User: The target is a bacterial DUF6948 domain-containing protein, with this sequence: MIGKTCIIRTNSAGVFLGTVKERKGKEVLLTDARRIWYWDGAATLSQLANEGTSKPGNCKFPAPVAEVLLTEAIEIIPATEAAIASIAAVPAWKK

The starting antibody Fv is: VH: QVQLQQPGAELVKPGASVKLSCKASGYDFTYSSIHWVKQRPGRGLEWIGRIIIVFNSRAYNEKFKSKATLQVDKPSSTAYMQLSSLTSEDSAVYYCARVVYDSYAQFVYWGQGTTLTVSS VL: QAVVTQESALTTSPGETVTLTCRSSTGAITTSNGANWVQEKPDHLFTGLIGGTSNRIPGVPARFSGSLIGDKAALTITGGQTEDEAIYFCALLSGSTWVFGGGTKLTVL

Where do they meet?

Expert: The site centres on the target's helical stretch from Glu81 to Ala89, with neighbouring loops and strands. Heavy-chain CDR-H2 supplies a salt bridge and hydrophobic contacts, flanked by CDR-H1, CDR-H3 and light-chain CDR-L3. Numbering is sequential along each chain. All structures and binding outcomes here are computed, and none has been measured. Each trial is compared with the reference, the best design so far.

User: What does heavy-chain Asn56His do in CDR-H2?

Expert: Predicted binding is essentially unchanged. Asparagine only grazes the target's Asp32, whereas histidine rests against it and forms a hydrogen bond. That bond may merely replace ones to water. The starting design remains the reference.

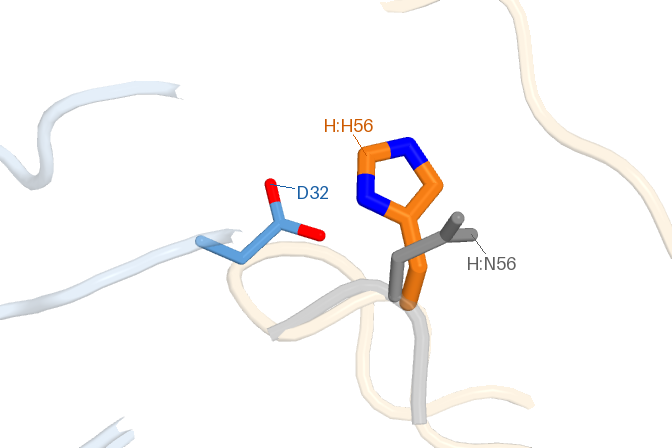
Heavy-chain Asn56His beside target Asp32, with the old side chain gray, the new one orange and target residues blue. The close-ups each come from a single predicted structure, whose polar contacts are dashed; only those that persist from model to model count as bonds in the text.

User: And light-chain Ser96Trp, in CDR-L3?

Expert: It weakens predicted binding and is dropped. Serine lies at the edge of the target's Glu81, and with tryptophan the complex cannot be modelled reliably. The large ring may crowd the helix, though the new contacts are unknown.

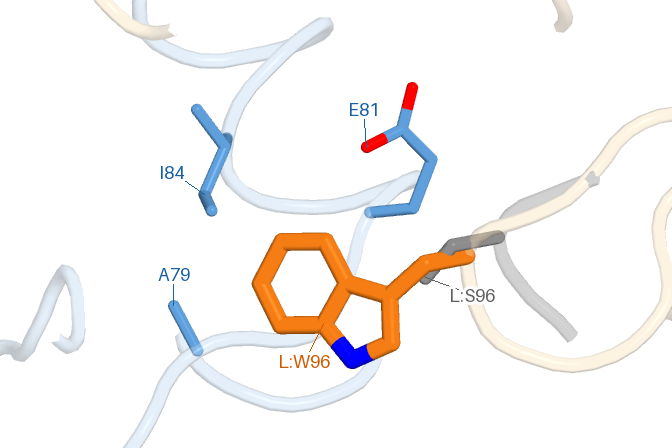
Light-chain Ser96Trp with target Ala79, Glu81 and Ile84.

User: What about heavy-chain Arg50Ser together with Tyr101Leu?

Expert: Predicted binding is much weaker, so neither stays. Arg50, in CDR-H2, forms a salt bridge with the target's Glu81. Tyr101, in CDR-H3, hydrogen-bonds to the backbone of target Ala82 and covers Ala85 and Ser86. The replacements lack the charge and the hydroxyl, respectively, but no dependable pose emerges and their effects cannot be separated.

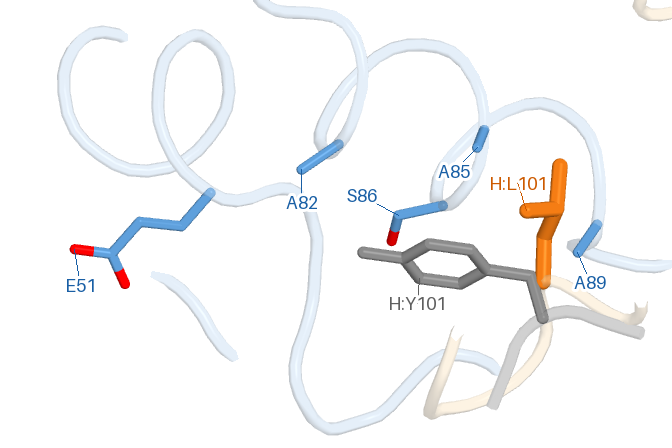
Heavy-chain Tyr101Leu laid onto the earlier design's pose, with target Glu51, Ala82, Ala85, Ser86 and Ala89.

User: How does heavy-chain Phe55Tyr fare in CDR-H2?

Expert: Binding is predicted to be weaker, and phenylalanine stays. Its ring nestles among the target's Leu17, Arg34, Ile84, Ile87 and Ala88. The tyrosine variant's placement is uncertain, but an added hydroxyl plausibly suits this largely hydrophobic patch poorly.

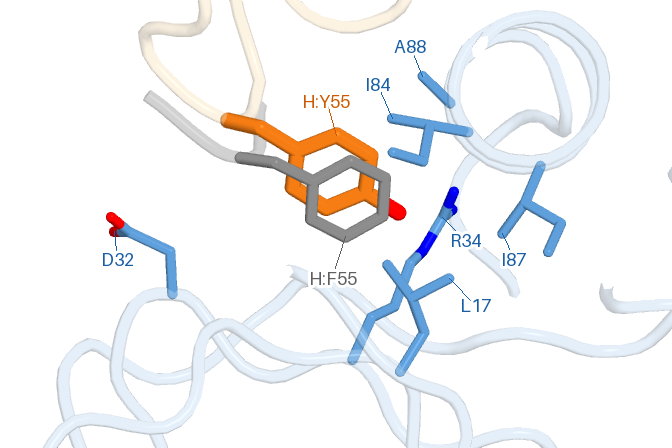
Heavy-chain Phe55Tyr with target Leu17, Asp32, Arg34, Ile84, Ile87 and Ala88.

User: Further along that loop, what comes of heavy-chain Ser57Leu?

Expert: Predicted binding becomes much stronger, and this design is now the reference. Serine scarcely reaches Thr5 on a target strand, while leucine settles against it. The longer, nonpolar side chain probably fills space there and shields the surface from water.

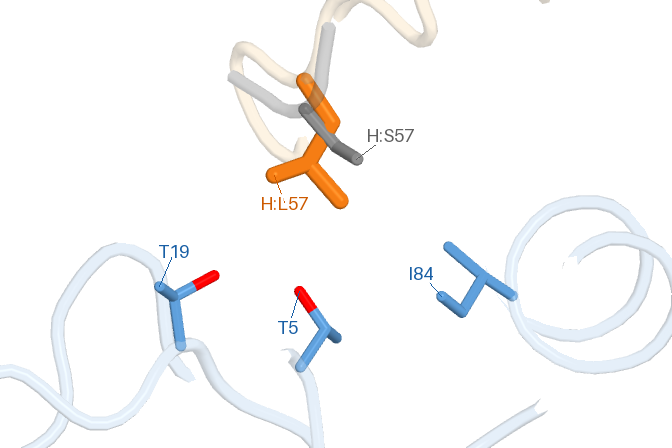
Heavy-chain Ser57Leu with target Thr5, Thr19 and Ile84.

User: What if heavy-chain Asn56His is paired with Asp102Ser in CDR-H3?

Expert: The pair strengthens predicted binding, and both enter the reference. His56 again hydrogen-bonds to the target's Asp32. Where aspartate only skims target Pro56, Ser102 lies against Ser54 and Pro56, and its backbone hydrogen-bonds to target Ser86. Heavy-chain Ser103 gains a backbone-to-backbone bond with target Thr53, while heavy-chain Phe55 and Leu57 ease away from target Ile87 and Thr5, respectively.

Histidine alone made no difference earlier, which hints that removing the charge lets CDR-H3 approach, but Asp102Ser is not tested alone.

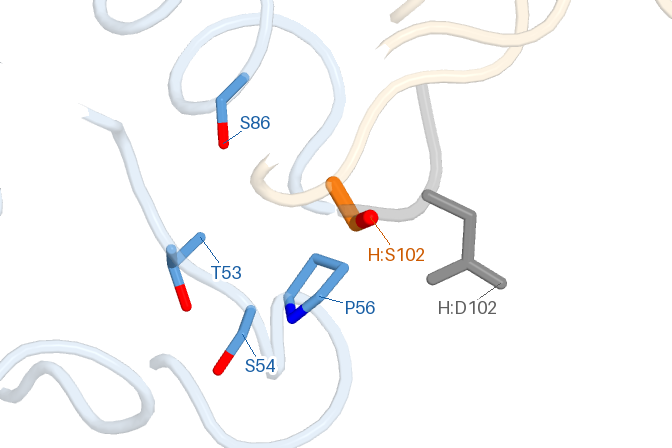
Heavy-chain Asp102Ser with target Thr53, Ser54, Pro56 and Ser86.

User: How does heavy-chain Arg50Lys compare?

Expert: Much weaker binding is predicted, so arginine stays. Lysine still forms a salt bridge with the target's Glu81 and lies against it. Light-chain Ser96 loses contact with that glutamate, and heavy-chain Leu57 gains one with target Ile84. Charge alone seems insufficient: arginine's reach and flat, hydrogen-bonding guanidinium group may matter too.

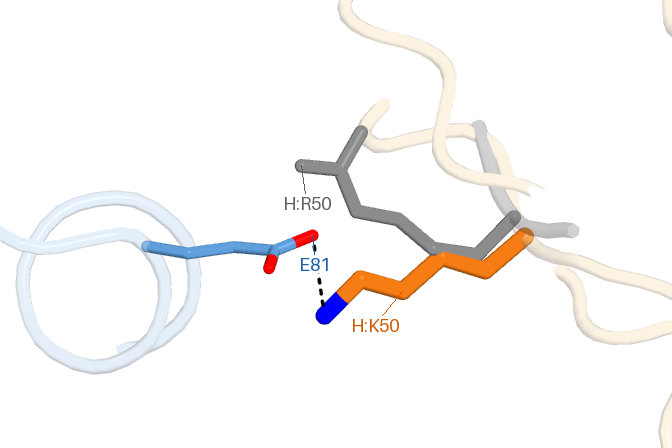
Heavy-chain Arg50Lys with target Glu81.

User: What happens with heavy-chain Tyr31Arg in CDR-H1 plus Ser103Pro in CDR-H3?

Expert: Predicted binding is far weaker, and both are discarded. Tyrosine lies against the target's Arg34 and Ala92, whereas arginine turns to Pro91 and hydrogen-bonds to the Ala89 backbone, perhaps repelled by Arg34. Proline, which has no backbone NH, loses the bond to target Thr53 and only brushes it and Ser54. Heavy-chain Ser102 also lets go of target Pro56 and Ser86. Either substitution could be responsible.

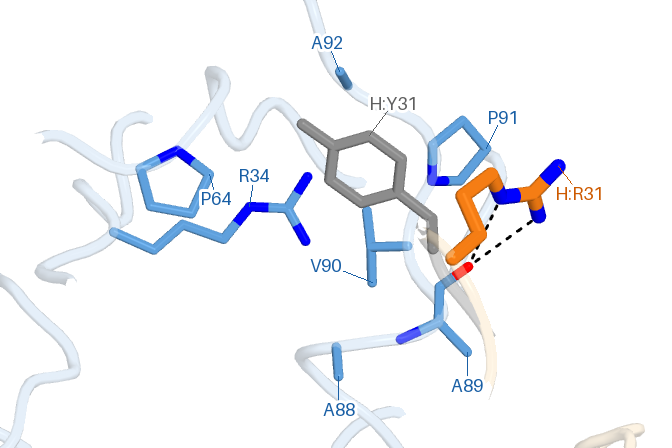
Heavy-chain Tyr31Arg with target Arg34, Pro64 and Ala88 through Ala92.

User: And heavy-chain Tyr31Trp by itself?

Expert: This makes predicted binding much weaker, so tyrosine is retained. Tryptophan meets the same target residues, Arg34 and Ala92, and heavy-chain His56 and Leu57 draw closer to the target. However, CDR-H3 loses its hold on target Thr53, Pro56 and Ser86. The larger ring may shift how the antibody sits, though the contacts do not establish the cause.

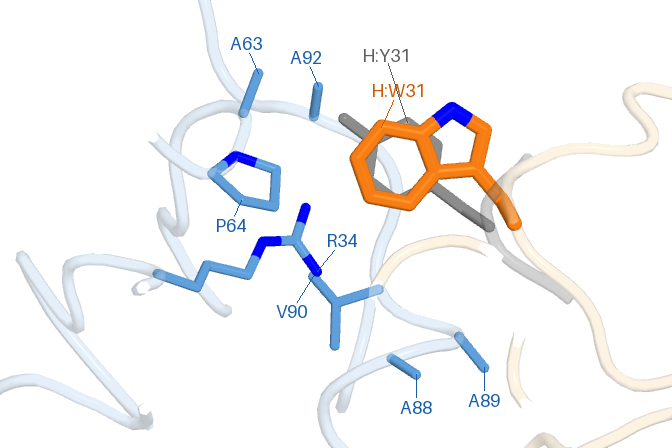
Heavy-chain Tyr31Trp with target Arg34, Ala63, Pro64, Ala88 and Ala92.

User: What is the result of heavy-chain Phe55Leu with Ser102Pro?

Expert: Predicted binding stays about level, and the reference stands. Leucine keeps the target's Ala88 but gives up Leu17, Arg34 and Ile84. Proline only grazes target Ser54 and Pro56, and the backbone bonds to Ser86 and Thr53 disappear. Meanwhile heavy-chain Tyr101 gains contact with target Ser86 and Ala89, and heavy-chain His56 leans on target Asp32, which may compensate.

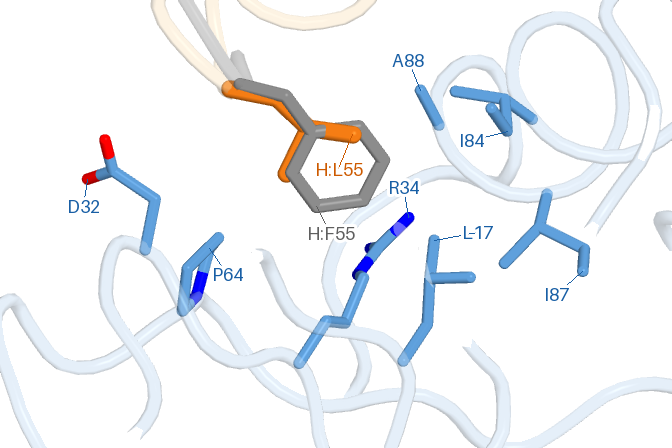
Heavy-chain Phe55Leu with target Leu17, Arg34, Ile84 and Ala88.

User: What does heavy-chain Ser32Phe do in CDR-H1?

Expert: It leaves predicted binding much weaker and is not kept. Serine just reaches the target's Ala88, while phenylalanine makes no lasting target contact, and heavy-chain His56 moves closer to target Asp32. Those contacts explain little; the bulky ring might distort the antibody's own loops.

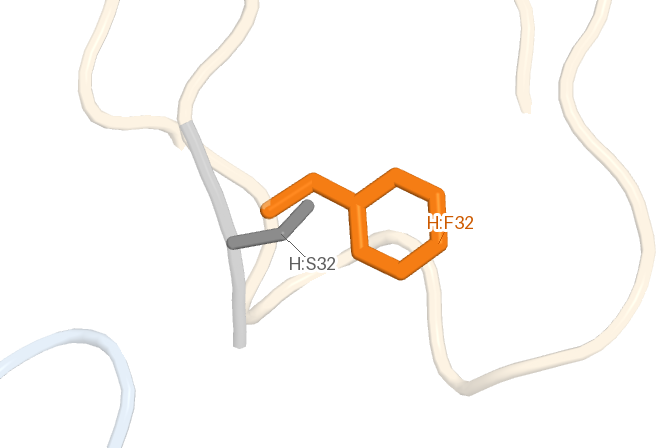
Heavy-chain Ser32Phe, with no target residue near enough to be drawn.

User: How about heavy-chain Ser103Gly?

Expert: There is no clear change in predicted binding, so serine stays. Glycine gives up the backbone bond to the target's Thr53 and the snug contact with Ser54, and heavy-chain Ser102 releases target Pro56 and Ser86. In exchange, heavy-chain Tyr101 meets target Ser86 and Ala89, and heavy-chain Leu57 regains target Thr5. CDR-H3 apparently has more than one workable arrangement, so losing these bonds need not be costly.

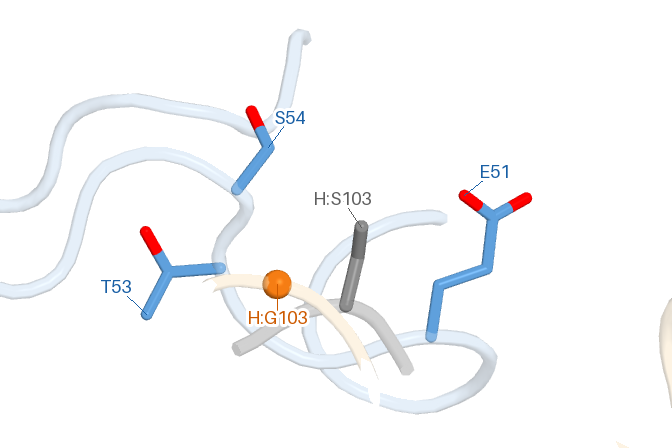
Heavy-chain Ser103Gly with target Glu51, Thr53 and Ser54.

User: And heavy-chain Ser103Gln?

Expert: Predicted binding is about the same, and the reference is unchanged. Glutamine trades the backbone bond with the target's Thr53 for a hydrogen bond to the Gly41 backbone, while lying along Thr53 and Ser54. Heavy-chain Leu57 also returns to target Thr5. The position seems to accept a longer neutral side chain without profiting from it.

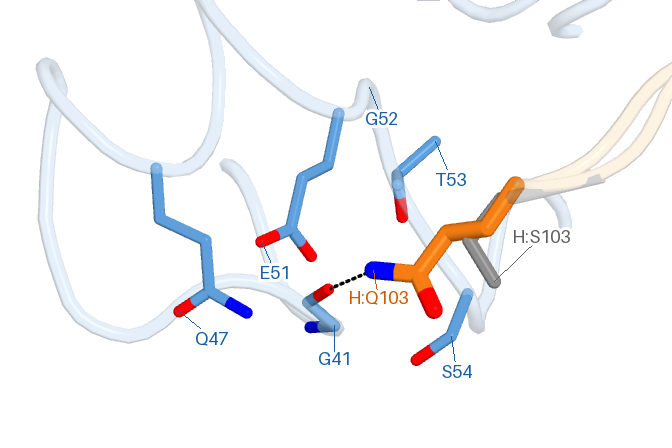
Heavy-chain Ser103Gln with target Gly41, Thr53 and Ser54.

User: What follows from heavy-chain Leu57Ile?

Expert: Binding is predicted to be far weaker, so leucine remains. In this reference, leucine lightly touches the target's Thr5, Thr19 and Ile84; isoleucine misses Thr19. That small difference hardly explains the result. Isoleucine branches closer to the backbone, which may alter the loop or fill the space less well.

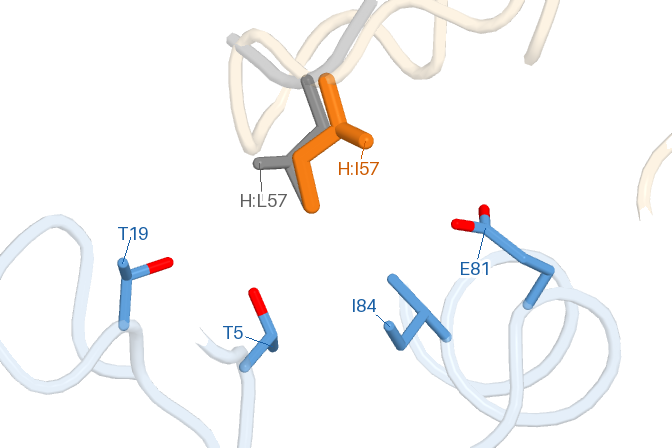
Heavy-chain Leu57Ile with target Thr5, Thr19, Glu81 and Ile84.

User: What about heavy-chain Arg50Tyr?

Expert: With tyrosine, predicted binding is much weaker, and arginine is kept. The salt bridge to the target's Glu81 becomes a hydrogen bond from a neutral side chain, and light-chain Ser96 loses touch with that glutamate. Taken with lysine, this suggests the site needs both arginine's charge and its geometry.

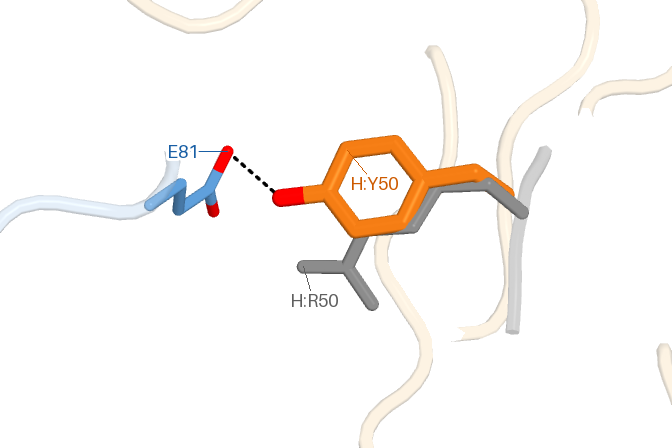
Heavy-chain Arg50Tyr with target Glu81.

User: How do heavy-chain His56Ser and Ala105Ser fare together?

Expert: They give much weaker predicted binding, and neither is carried forward. The shorter Ser56 loses the hydrogen bond to the target's Asp32. Position 105, in CDR-H3, has no persistent target contact with either side chain. That loop nevertheless loses its contacts with target Thr53, Pro56 and Ser86, while heavy-chain Leu57 regains target Thr5. The lost bond or an indirect change in loop shape could be the cause.

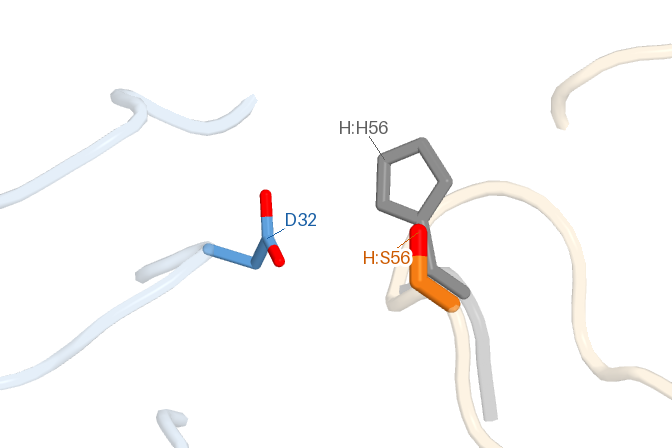
Heavy-chain His56Ser with target Asp32.

User: And heavy-chain Ser32Asn with Ser103Asp?

Expert: Predicted binding is weaker, so both serines stay. Asn32 loses the faint contact with the target's Ala88. Asp103 keeps target Ser54 but drops the bond to Thr53, and heavy-chain Ser102 releases target Pro56 and Ser86, although heavy-chain His56 presses closer to target Asp32. Extra bulk at 32 or a negative charge near the target's Glu51 could be at fault.

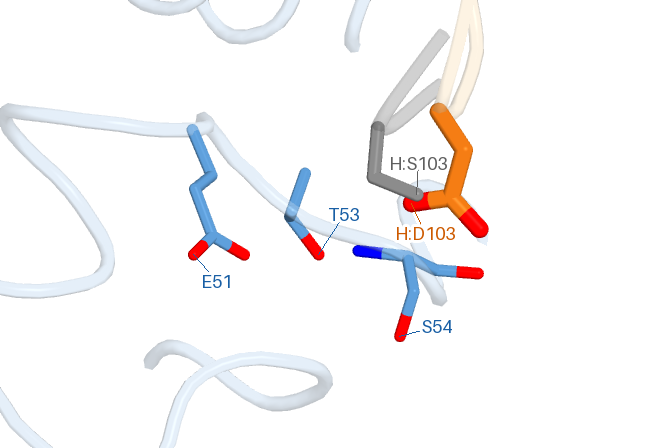
Heavy-chain Ser103Asp with target Glu51, Thr53 and Ser54.

User: What does heavy-chain Ser33Thr do in CDR-H1?

Expert: Predicted binding is stronger, making this the new reference. Serine has no stable target contact, while threonine just reaches the target's Ala85. Its extra methyl group may fill a small gap or steady the loop, but so light a contact leaves the reason uncertain.

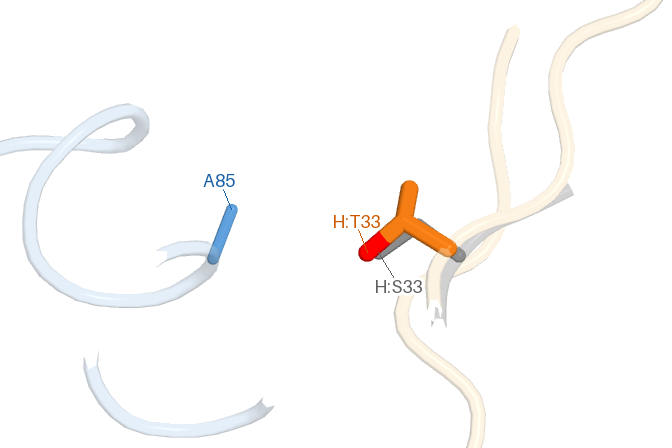
Heavy-chain Ser33Thr with target Ala85.

User: Which design is best overall?

Expert: The one carrying heavy-chain Ser33Thr, Asn56His, Ser57Leu and Asp102Ser, with the light chain unchanged. Its interface is modelled with confidence, and its predicted binding is much stronger than the starting design's.

Its sequence is: VH: QVQLQQPGAELVKPGASVKLSCKASGYDFTYSTIHWVKQRPGRGLEWIGRIIIVFHLRAYNEKFKSKATLQVDKPSSTAYMQLSSLTSEDSAVYYCARVVYSSYAQFVYWGQGTTLTVSS VL: QAVVTQESALTTSPGETVTLTCRSSTGAITTSNGANWVQEKPDHLFTGLIGGTSNRIPGVPARFSGSLIGDKAALTITGGQTEDEAIYFCALLSGSTWVFGGGTKLTVL

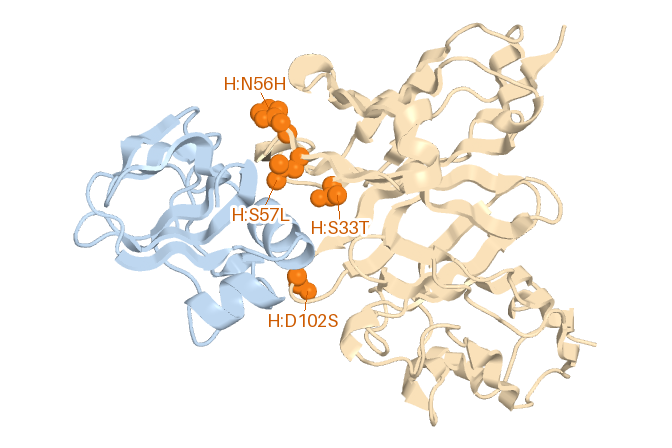
The final complex, with the target pale blue, the antibody pale orange and side chains that differ from the start as orange spheres.

User: What does this target want from a binder?

Expert: The predictions favor a closely fitted hydrophobic surface over the target's helix, edged by polar contacts. Heavy-chain Ile52, Val54, Phe55 and Tyr101 cover the target's Ile84, Ala85, Ala88 and surroundings, though the first two are never varied. The clearest heavy-chain preferences are arginine at 50 against target Glu81, tyrosine at 31 against target Arg34 and Ala92, and leucine at 57 near target Thr5.

They also favor, in the heavy chain, a nonpolar side chain at 55, a small one at 32 and threonine at 33. Histidine at 56, facing target Asp32, and serine at 102 help as a pair, while 103 tolerates serine, glycine or glutamine.

They disfavor extra bulk at heavy-chain 31 and 32 or light-chain 96, a hydroxyl on the heavy-chain Phe55 ring, and possibly acidic residues at heavy-chain 102 and 103. Even close chemical relatives deserve caution, since heavy-chain Arg50Lys and Leu57Ile both make predicted binding much weaker.